The target was large ribosomal subunit protein uL11.

Target sequence: MPPKKKKVTGLIKLQIQAGAANPAPPVGPALGQHGVNIMEFCKAYNAATESQRGWVIPVEITVYEDRSFTFITKTPPAAKMILKAAGVEKGSGEPHKTKVAKITRDQVREIATTKMPDLNANDLDQAEKIIAGTARSMGVTVEG

Starting minibinder sequence: QPYPFTEENYEELKAMFESLRQMEKNNPKFKNDPEYRKEVWDSYEQMFGMYGEEGAKMFEDMKKQQ

Backbone model:
């Protein structure tokens, strides 16, 4: 983020389907009130969230005095992503005794790739270990 | 104040209008909720209008096309 000491004039918080932002409400009217380029936001948001299709992603949009914007997206918690991949609603109350589901190494890698910006990991291999550990702590077995 | 109406922006706006046409065809809420339908059309009009009179004219011209 290039902090050119621009004055912030607005903060917009929305929840948008990943990859599916368009000018329809609430996106268009919220951005239009601040003079933000609606088309440019939709393009940037959709590109940034394409890998997360299937999720509703919260976004916080910072608007500056020159009508430029930056935004951040929040990804779902790793636990939620693991549960969705595994097809279950809850983890195990006793993870070492009772396994509730299985996910594959490919699924772990996909989740790790998506969560990489939010994880304290130096590379994808480390991120995969973090995701796999979280799955095991929930009673979700990692296959392969 | 208006954003530049360039050839690149023209093509992108054209693609956005095509997506609106797809919404008309494919979104049940668009057919079943007149208030939502008006809000969607108003929102797209607002986006085109950010490109000044040229953007606004483009929106009206494309709206008249089948």
């Amino acid at each position: 983020m290039p902090p050119k000491k621009k004055k912030v004039t607005g903060l917009i918080k929305l929840q948008i389907q990943a990859g599916a932002a368009n000018p329809a409400p609430p996106v268009g009217p919220a951005l239009g009130q601040h003079g933000v380029n609606i088309m440019e936001f939709c393009k940037a948001y959709n590109a940034a969230t394409e890998s997360q299709r299937g999720w509703v992603i919260p976004v916080e949009i910072t608007v500056y005095e020159d009508r430029s914007f930056t935004f951040i997206t929040k990804t779902p918690p790793a636990a939620k992503m693991i549960l969705k991949a595994a097809g279950v609603e809850k983890g195990s109350g006793e993870p070492h005794k009772t396994k509730v589901a299985k996910i594959t190494r490919d699924q772990v890698r996909e989740i790790a790739t998506t969560k990489m910006p939010d994880l304290n990991a130096n590379d994808l291999d480390q991120a995969e270990k973090i995701i796999a550990g979280t799955a095991r702590s929930m009673g979700v077995t990692v296959e392969g | 104040q208006p954003y530049p109406f360039t050839e690149e922006n023209y093509e992108e706006l054209k693609a956005m209008f095509e997506s609106l046409r797809q919404m008309e065809k494919n979104n049940p809420k668009f057919k079943n909720d007149p208030e939502y339908r008006k809000e969607v059309w108003d929102s797209y009009e607002q986006m085109f209008g950010m490109y000044g009179e040229e953007g606004a004219k483009m929106f009206e011209d494309m709206k008249k096309q089948q």

All structures and binding outcomes reported here were predicted by computation rather than measured.

The first variant combined R21K and V40A. Binder Arg21, in helix 1, had no stable target contact, while Val40, in helix 3, rested against target Ala24. Predicted affinity improved, and the variant became the running best. Lys21 stayed off the interface and Ala40 still met Ala24. Binder Met23 and Tyr36 now reached target Asn22 and Pro25, and binder Ser43 hydrogen-bonded to the Pro23 backbone, although Tyr3 and Met50 lost some contact. The smaller residue 40 may have let the helix settle closer, but neither change was tested alone.

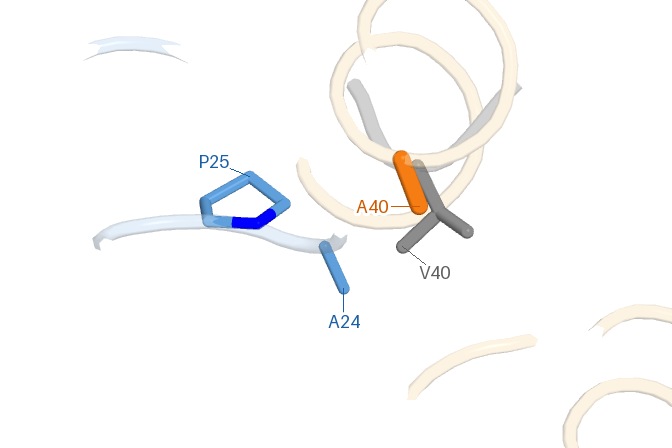
V40A beside target Ala24 and Pro25, with the old side chain in gray, the new one in orange and target residues in blue. The close-ups each come from a single predicted structure, whose polar contacts are dashed; the text goes by what most predictions agree on, which may be fewer bonds.

Q1D and M47L altered binder Gln1, which made a backbone hydrogen bond with target Arg67, and Met47, which lay against target Pro23, Ile38 and Met39. The prediction was for greatly reduced binding. No reliable pose emerged. Branched leucine may not fit a hydrophobic patch that flexible methionine could follow, though Asp1 may also have contributed.

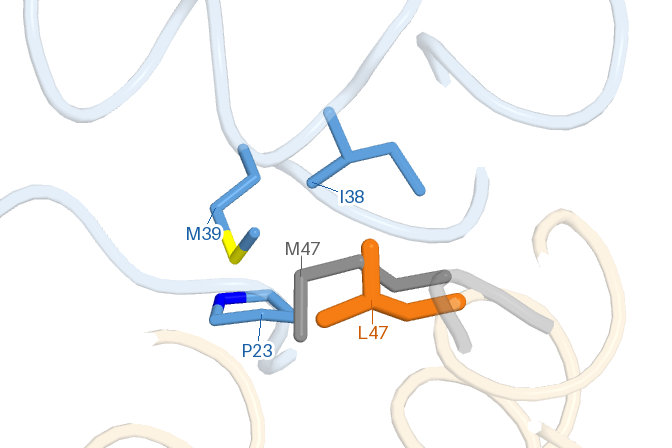
M47L with target Pro23, Ile38 and Met39.

E12Q and L13I changed neighbors in helix 1. Both original residues touched target Met39, and Glu12 also formed a salt bridge with target Lys43. Modelled binding was sharply diminished, and the binder could not be placed with confidence. Neutral glutamine cannot form that salt bridge, and isoleucine may have fitted Met39 less well.

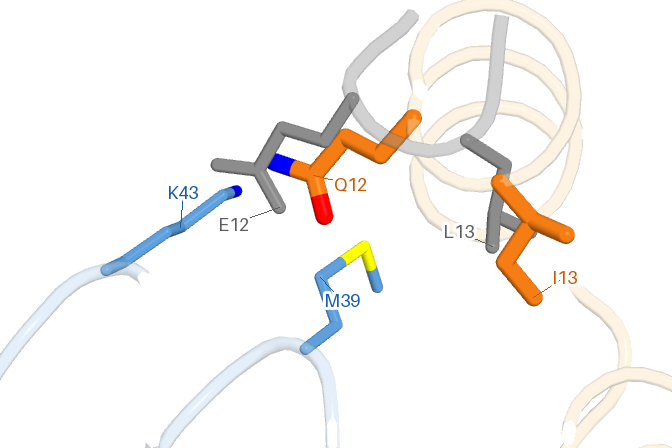
E12Q and L13I with target Met39 and Lys43.

Y3N and A40Y replaced Tyr3, a loop residue lying against target Asn37 and Arg67, and Ala40, next to target Ala24. According to the model, the pair likely weakened binding severely. The pose was uncertain. Asparagine offers little of the aromatic ring's surface, and a tyrosine at position 40 probably crowded the target loop.

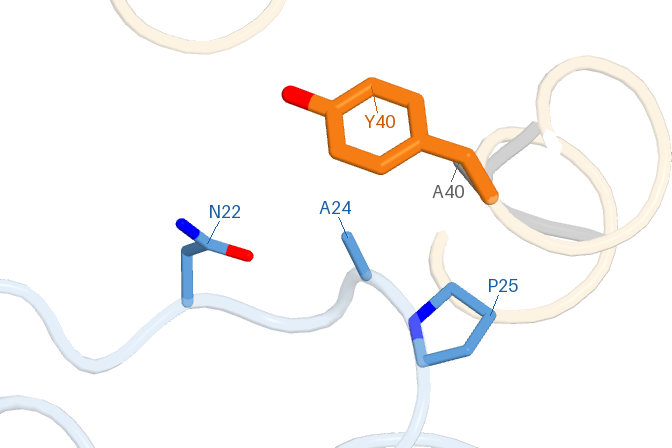
A40Y, overlaid on the earlier design's pose, with target Asn22, Ala24 and Pro25.

Q1K and S43T modified Gln1, bonded to target Arg67, and Ser43, which touched target Pro23 and hydrogen-bonded to its backbone. In this binder, they were predicted to be highly detrimental. Lys1 kept the backbone bond. Thr43 contacted Pro23, Gly28 and Pro29 but lost its hydrogen bond, and binder Glu39 reached Pro29. The extra methyl group may have displaced the hydroxyl, or lysine may have been unfavorable near positively charged Arg67.

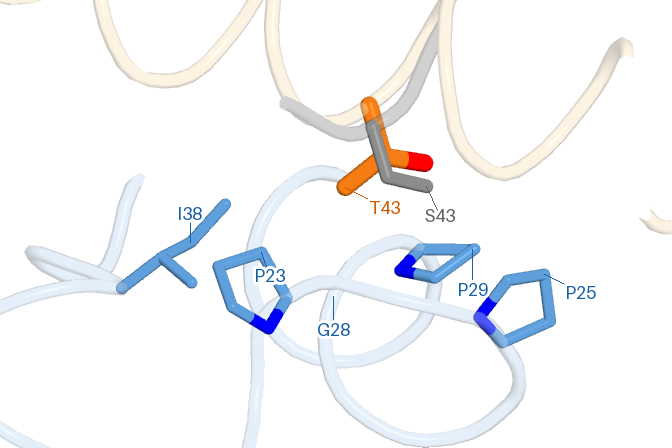
S43T with target Pro23, Pro25, Gly28, Pro29 and Ile38.

E39T and M50K both fell in helix 3, where Glu39 met target Pro25 and Met50 met target Val36 and Ile38. Predicted affinity was compromised. Thr39 preserved its contact, but Lys50 found no stable partner, and binder Tyr51 lost its hydrogen bond to target Asn37. A charged amine plausibly suited this largely nonpolar spot poorly.

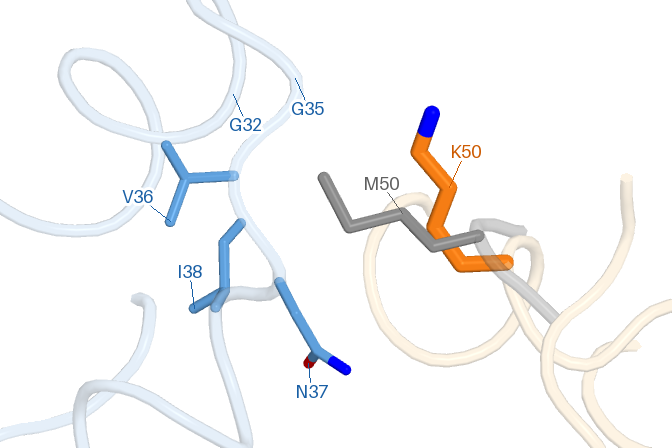
M50K with target Gly32 and Gly35 through Ile38.

M50S and Y51W replaced Met50, against target Val36 and Ile38, and Tyr51, which hydrogen-bonded to target Asn37 and covered target Met39. The computed result was much weaker binding, with no dependable pose. Serine was probably too short to reach Ile38, while tryptophan added bulk and removed the hydroxyl.

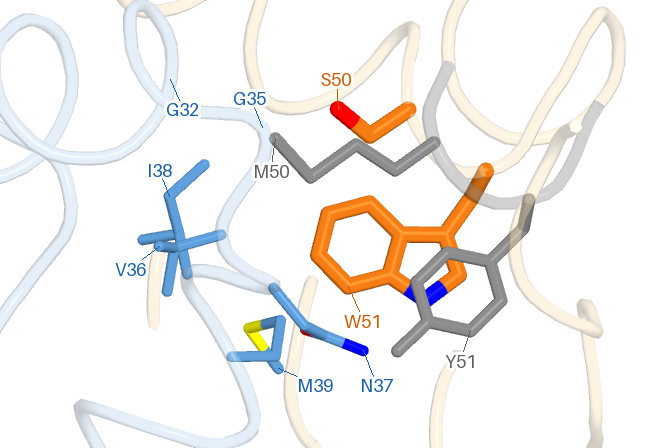
M50S and Y51W with target Gly32 and Gly35 through Met39.

Y44M and Y51E exchanged the binder tyrosines that contacted target Pro23 and target Asn37 and Met39, respectively. This variant's predicted binding fell steeply, and its placement was unresolved. Aromatic rings stack well on proline and methionine, so either loss could have mattered, especially with a carboxylate introduced beside Met39.

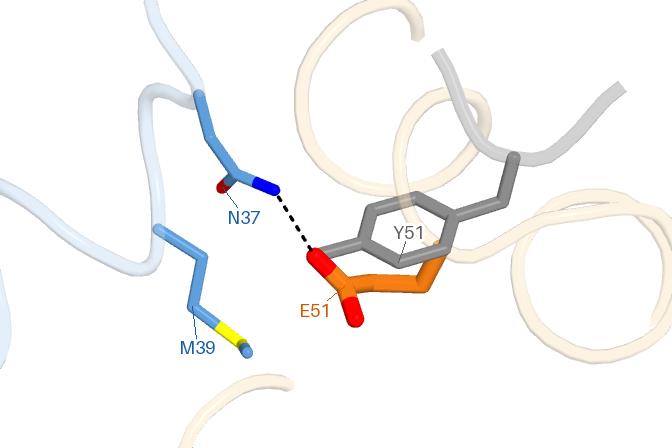
Y51E with target Asn37 and Met39.

Y3W and A40N revisited Tyr3, against target Asn37 and Arg67, and Ala40, against target Ala24. The model indicated that binding was likely much diminished. It found no convincing arrangement. Tryptophan may have been too large for the tyrosine's site, or asparagine too large and polar for the gap beside Ala24.

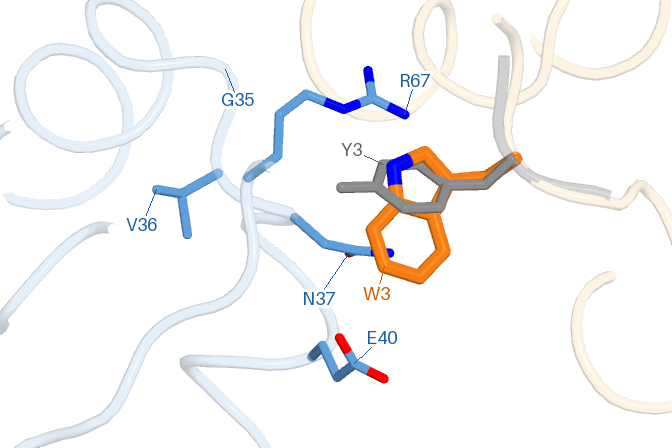
Y3W, overlaid on the earlier design's pose, with target Gly35, Val36, Asn37, Glu40 and Arg67.

Q1N and M50R altered Gln1, at target Arg67, and Met50, at target Val36 and Ile38. Applied together, they were predicted to be detrimental. Asn1 lost stable contact, and Arg50 traded its packing for a hydrogen bond to the target Gly32 backbone. Binder Met16, Tyr36 and Tyr44 gained contacts, but Ser43 and Tyr51 lost their hydrogen bonds. Those losses, along with the Ile38 contact, apparently outweighed the gains.

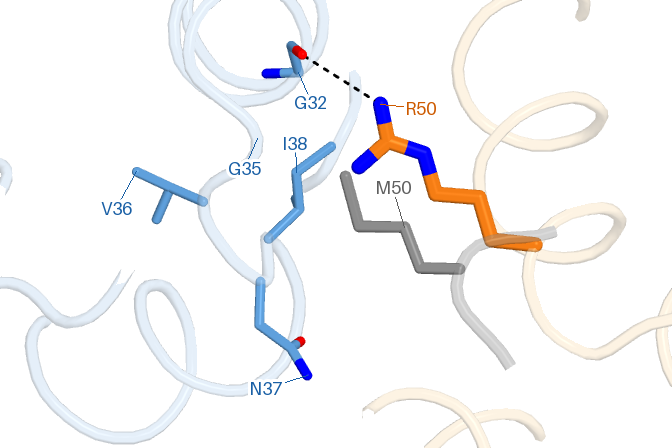
M50R with target Gly32 and Gly35 through Ile38.

M47I and M50N changed both helix 3 methionines that touched target Ile38, of which Met47 also met Pro23 and Met39. Predicted affinity was severely compromised, and no pose could be trusted. Isoleucine, like leucine earlier, may have lacked the shape and reach of Met47, and asparagine may have been too short at position 50.

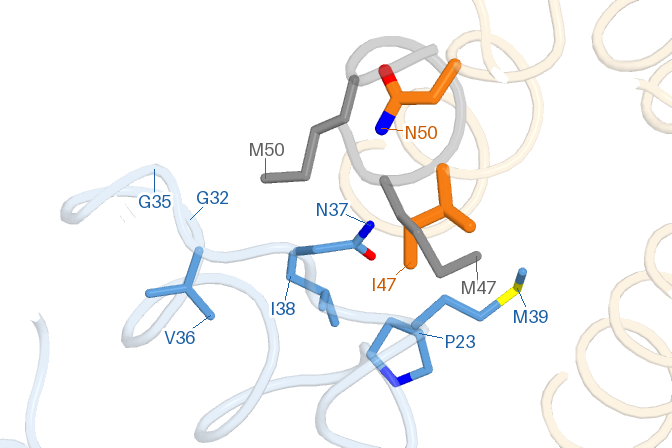
M47I and M50N with target Pro23, Gly32 and Gly35 through Met39.

Y3Q and Q46L replaced Tyr3, against target Asn37 and Arg67, and Gln46, which touched target Gly32 and hydrogen-bonded to its backbone. The prediction was for reduced binding. Gln3 only grazed Asn37, Leu46 contacted target Ile38 instead of Gly32, and Tyr51 lost its bond to Asn37. The new hydrophobic contact seemingly did not make up for the missing ring and hydrogen bonds.

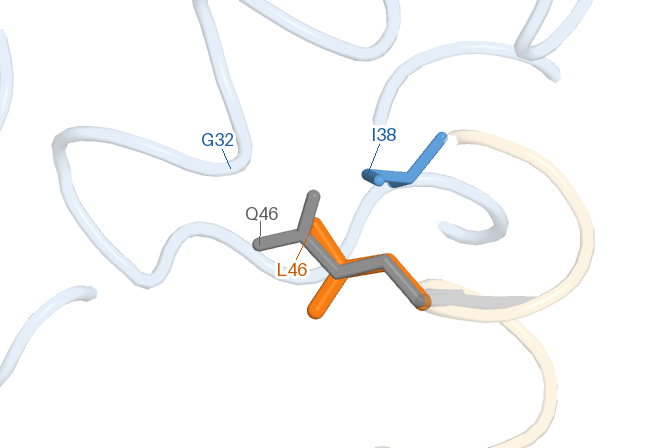
Q46L with target Gly32 and Ile38.

E12I and S43V affected Glu12, which met target Met39 and paired with target Lys43, and Ser43, bonded to the target Pro23 backbone. Modelled binding was greatly diminished, without a credible pose. Neither new side chain could make the polar interaction it replaced, and valine, like threonine, may have been too wide at position 43.

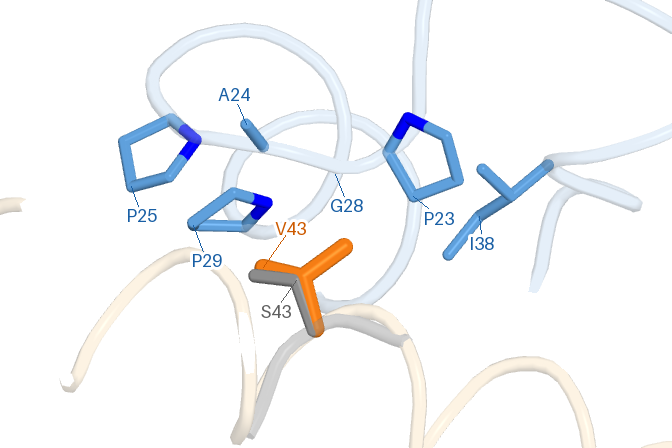
S43V, overlaid on the earlier design's pose, with target Pro23 through Pro25, Gly28, Pro29 and Ile38.

Y36K and Y44K substituted the binder tyrosines resting on target Pro25 and Pro23, respectively. By the model's account, they likely weakened binding substantially. The binder had no well-defined position. Flexible, charged lysines were probably poor substitutes for flat rings against prolines, though the two effects could not be separated.

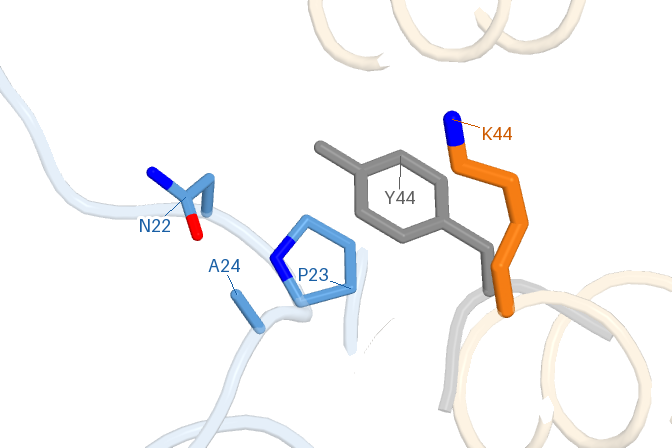
Y44K, overlaid on the earlier design's pose, with target Asn22, Pro23 and Ala24.

S43R and Y51F changed Ser43, hydrogen-bonded to target Pro23, and Tyr51, which met target Asn37 and Met39. The combination was predicted to be strongly detrimental, and it yielded no reliable complex. Arginine probably could not fit the space serine occupied, and phenylalanine kept the ring but lacked the hydroxyl for Asn37.

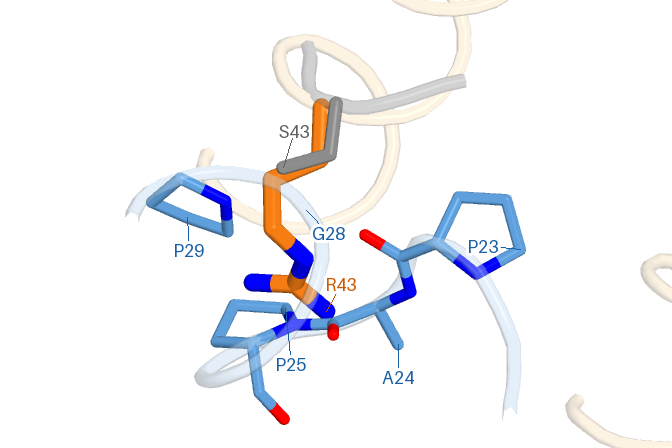
S43R, overlaid on the earlier design's pose, with target Pro23 through Pro25, Gly28 and Pro29.

E24M and M50Q replaced Glu24, in helix 1 with no stable target contact, and Met50, against target Val36 and Ile38. Predicted affinity improved, and this variant became the running best. Met24 remained off the interface. Gln50 kept contact with Ile38 and hydrogen-bonded to the backbones of Val36 and Ile38, while binder Tyr44 gained target Ala24 and Ser43 no longer pressed against Pro23. Glutamine likely combined methionine's reach with an amide suited to exposed backbone, a pairing that lysine, serine, arginine and asparagine lacked. An indirect contribution from Met24 could not be excluded.

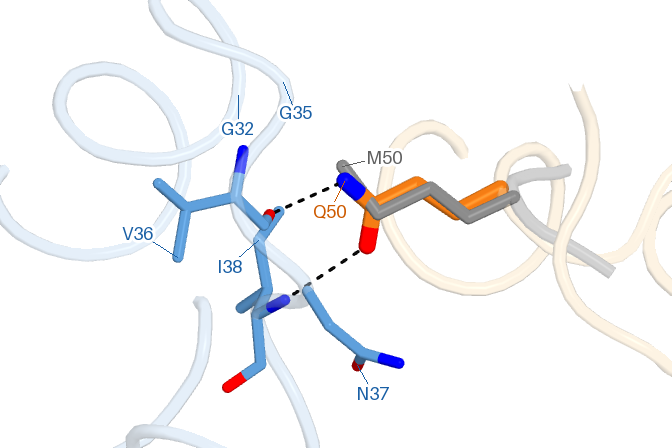
M50Q with target Gly32 and Gly35 through Ile38.

Y36S and M47Q were made on this new background, where Tyr36 touched target Pro25 and hydrogen-bonded to its backbone, and Met47 lay against target Pro23, Ile38 and Met39. The computed result was far weaker binding. The binder adopted a different pose, with Ser36 disengaged and Gln47 touching Asn37 and bonding to the Ile38 backbone. A polar amide was probably unable to hold the hydrophobic center as methionine had.

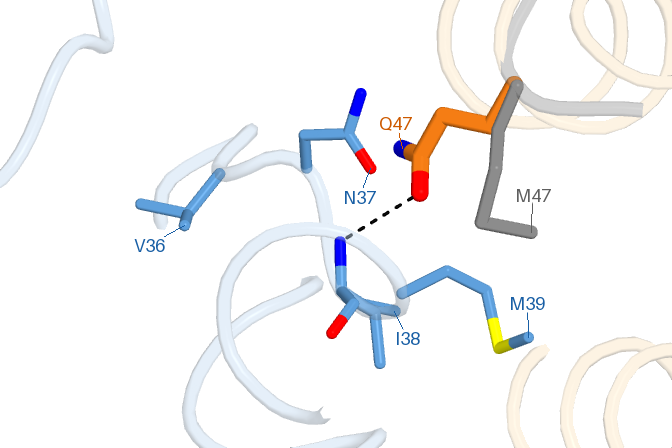
M47Q, with the old binder overlaid on the new pose, beside target Val36 through Met39.

Y36E and A40G altered Tyr36, at target Pro25, and Ala40, which by then only brushed target Ala24 and Pro25. Predicted binding was roughly preserved, and the running best was kept. Glu36 made no stable contact and Gly40 just grazed Pro25. Binder Met23 and Glu39 lost their contacts, Ser43 reached Pro25, and binder Glu12 came near the like-charged target Glu40. Tyr36 thus appeared dispensable, at least alongside Gly40, which pointed to positions 44 and 47 as the likelier causes of the earlier losses involving Tyr36.

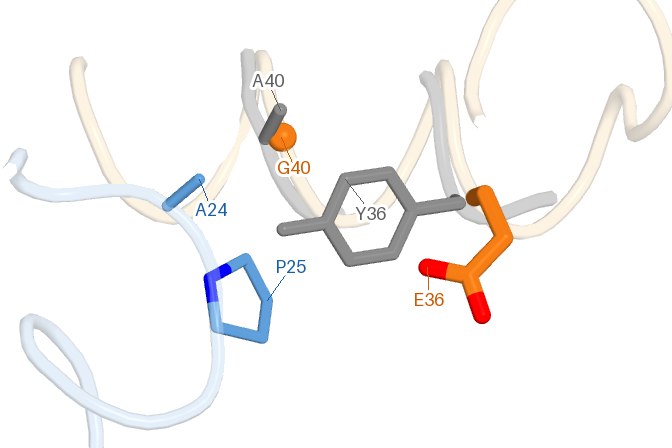
Y36E and A40G with target Ala24 and Pro25.

The best design overall carried R21K, E24M, V40A and M50Q. It had a confidently modelled interface and was predicted to bind far better than the starting design.

Final sequence: QPYPFTEENYEELKAMFESLKQMMKNNPKFKNDPEYRKEAWDSYEQMFGQYGEEGAKMFEDMKKQQ

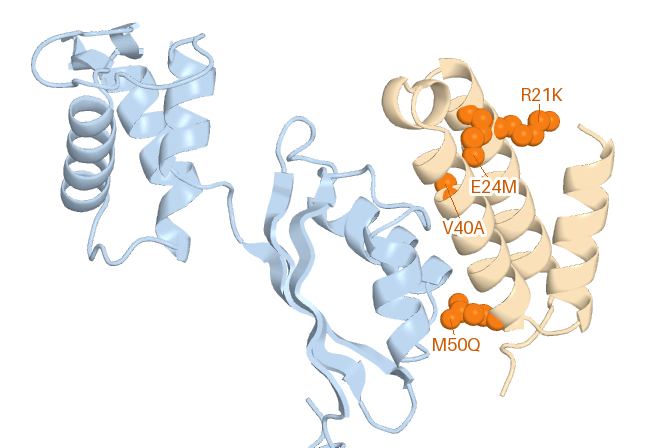
The final complex, with the target in pale blue, the binder in pale orange and side chains that differ from the start as orange spheres.

For this target, the predictions favored hydrophobic coverage of Pro23, Ile38 and Met39, bordered by well-placed polar groups. Binder Met47 spanned that patch, supported by Leu13, Met16 and the rings of Tyr44 and Tyr51. Around it, the favored residues were Tyr51 for its hydrogen bond to target Asn37, Gln50 for the Val36 and Ile38 backbone, Glu12 for target Lys43, and Gln1 and Tyr3 near target Arg67. Binder positions 40 and 43, facing the target's proline-rich stretch, did best with small side chains, whereas position 36 appeared more tolerant.

The predictions disfavored branched or polar replacements for Met47, short or positively charged residues at position 50, added bulk at positions 40 and 43, loss of the charge at position 12, and replacement of the tyrosines at positions 3, 44 and 51. Because every variant carried two changes, these preferences for individual positions remained inferences.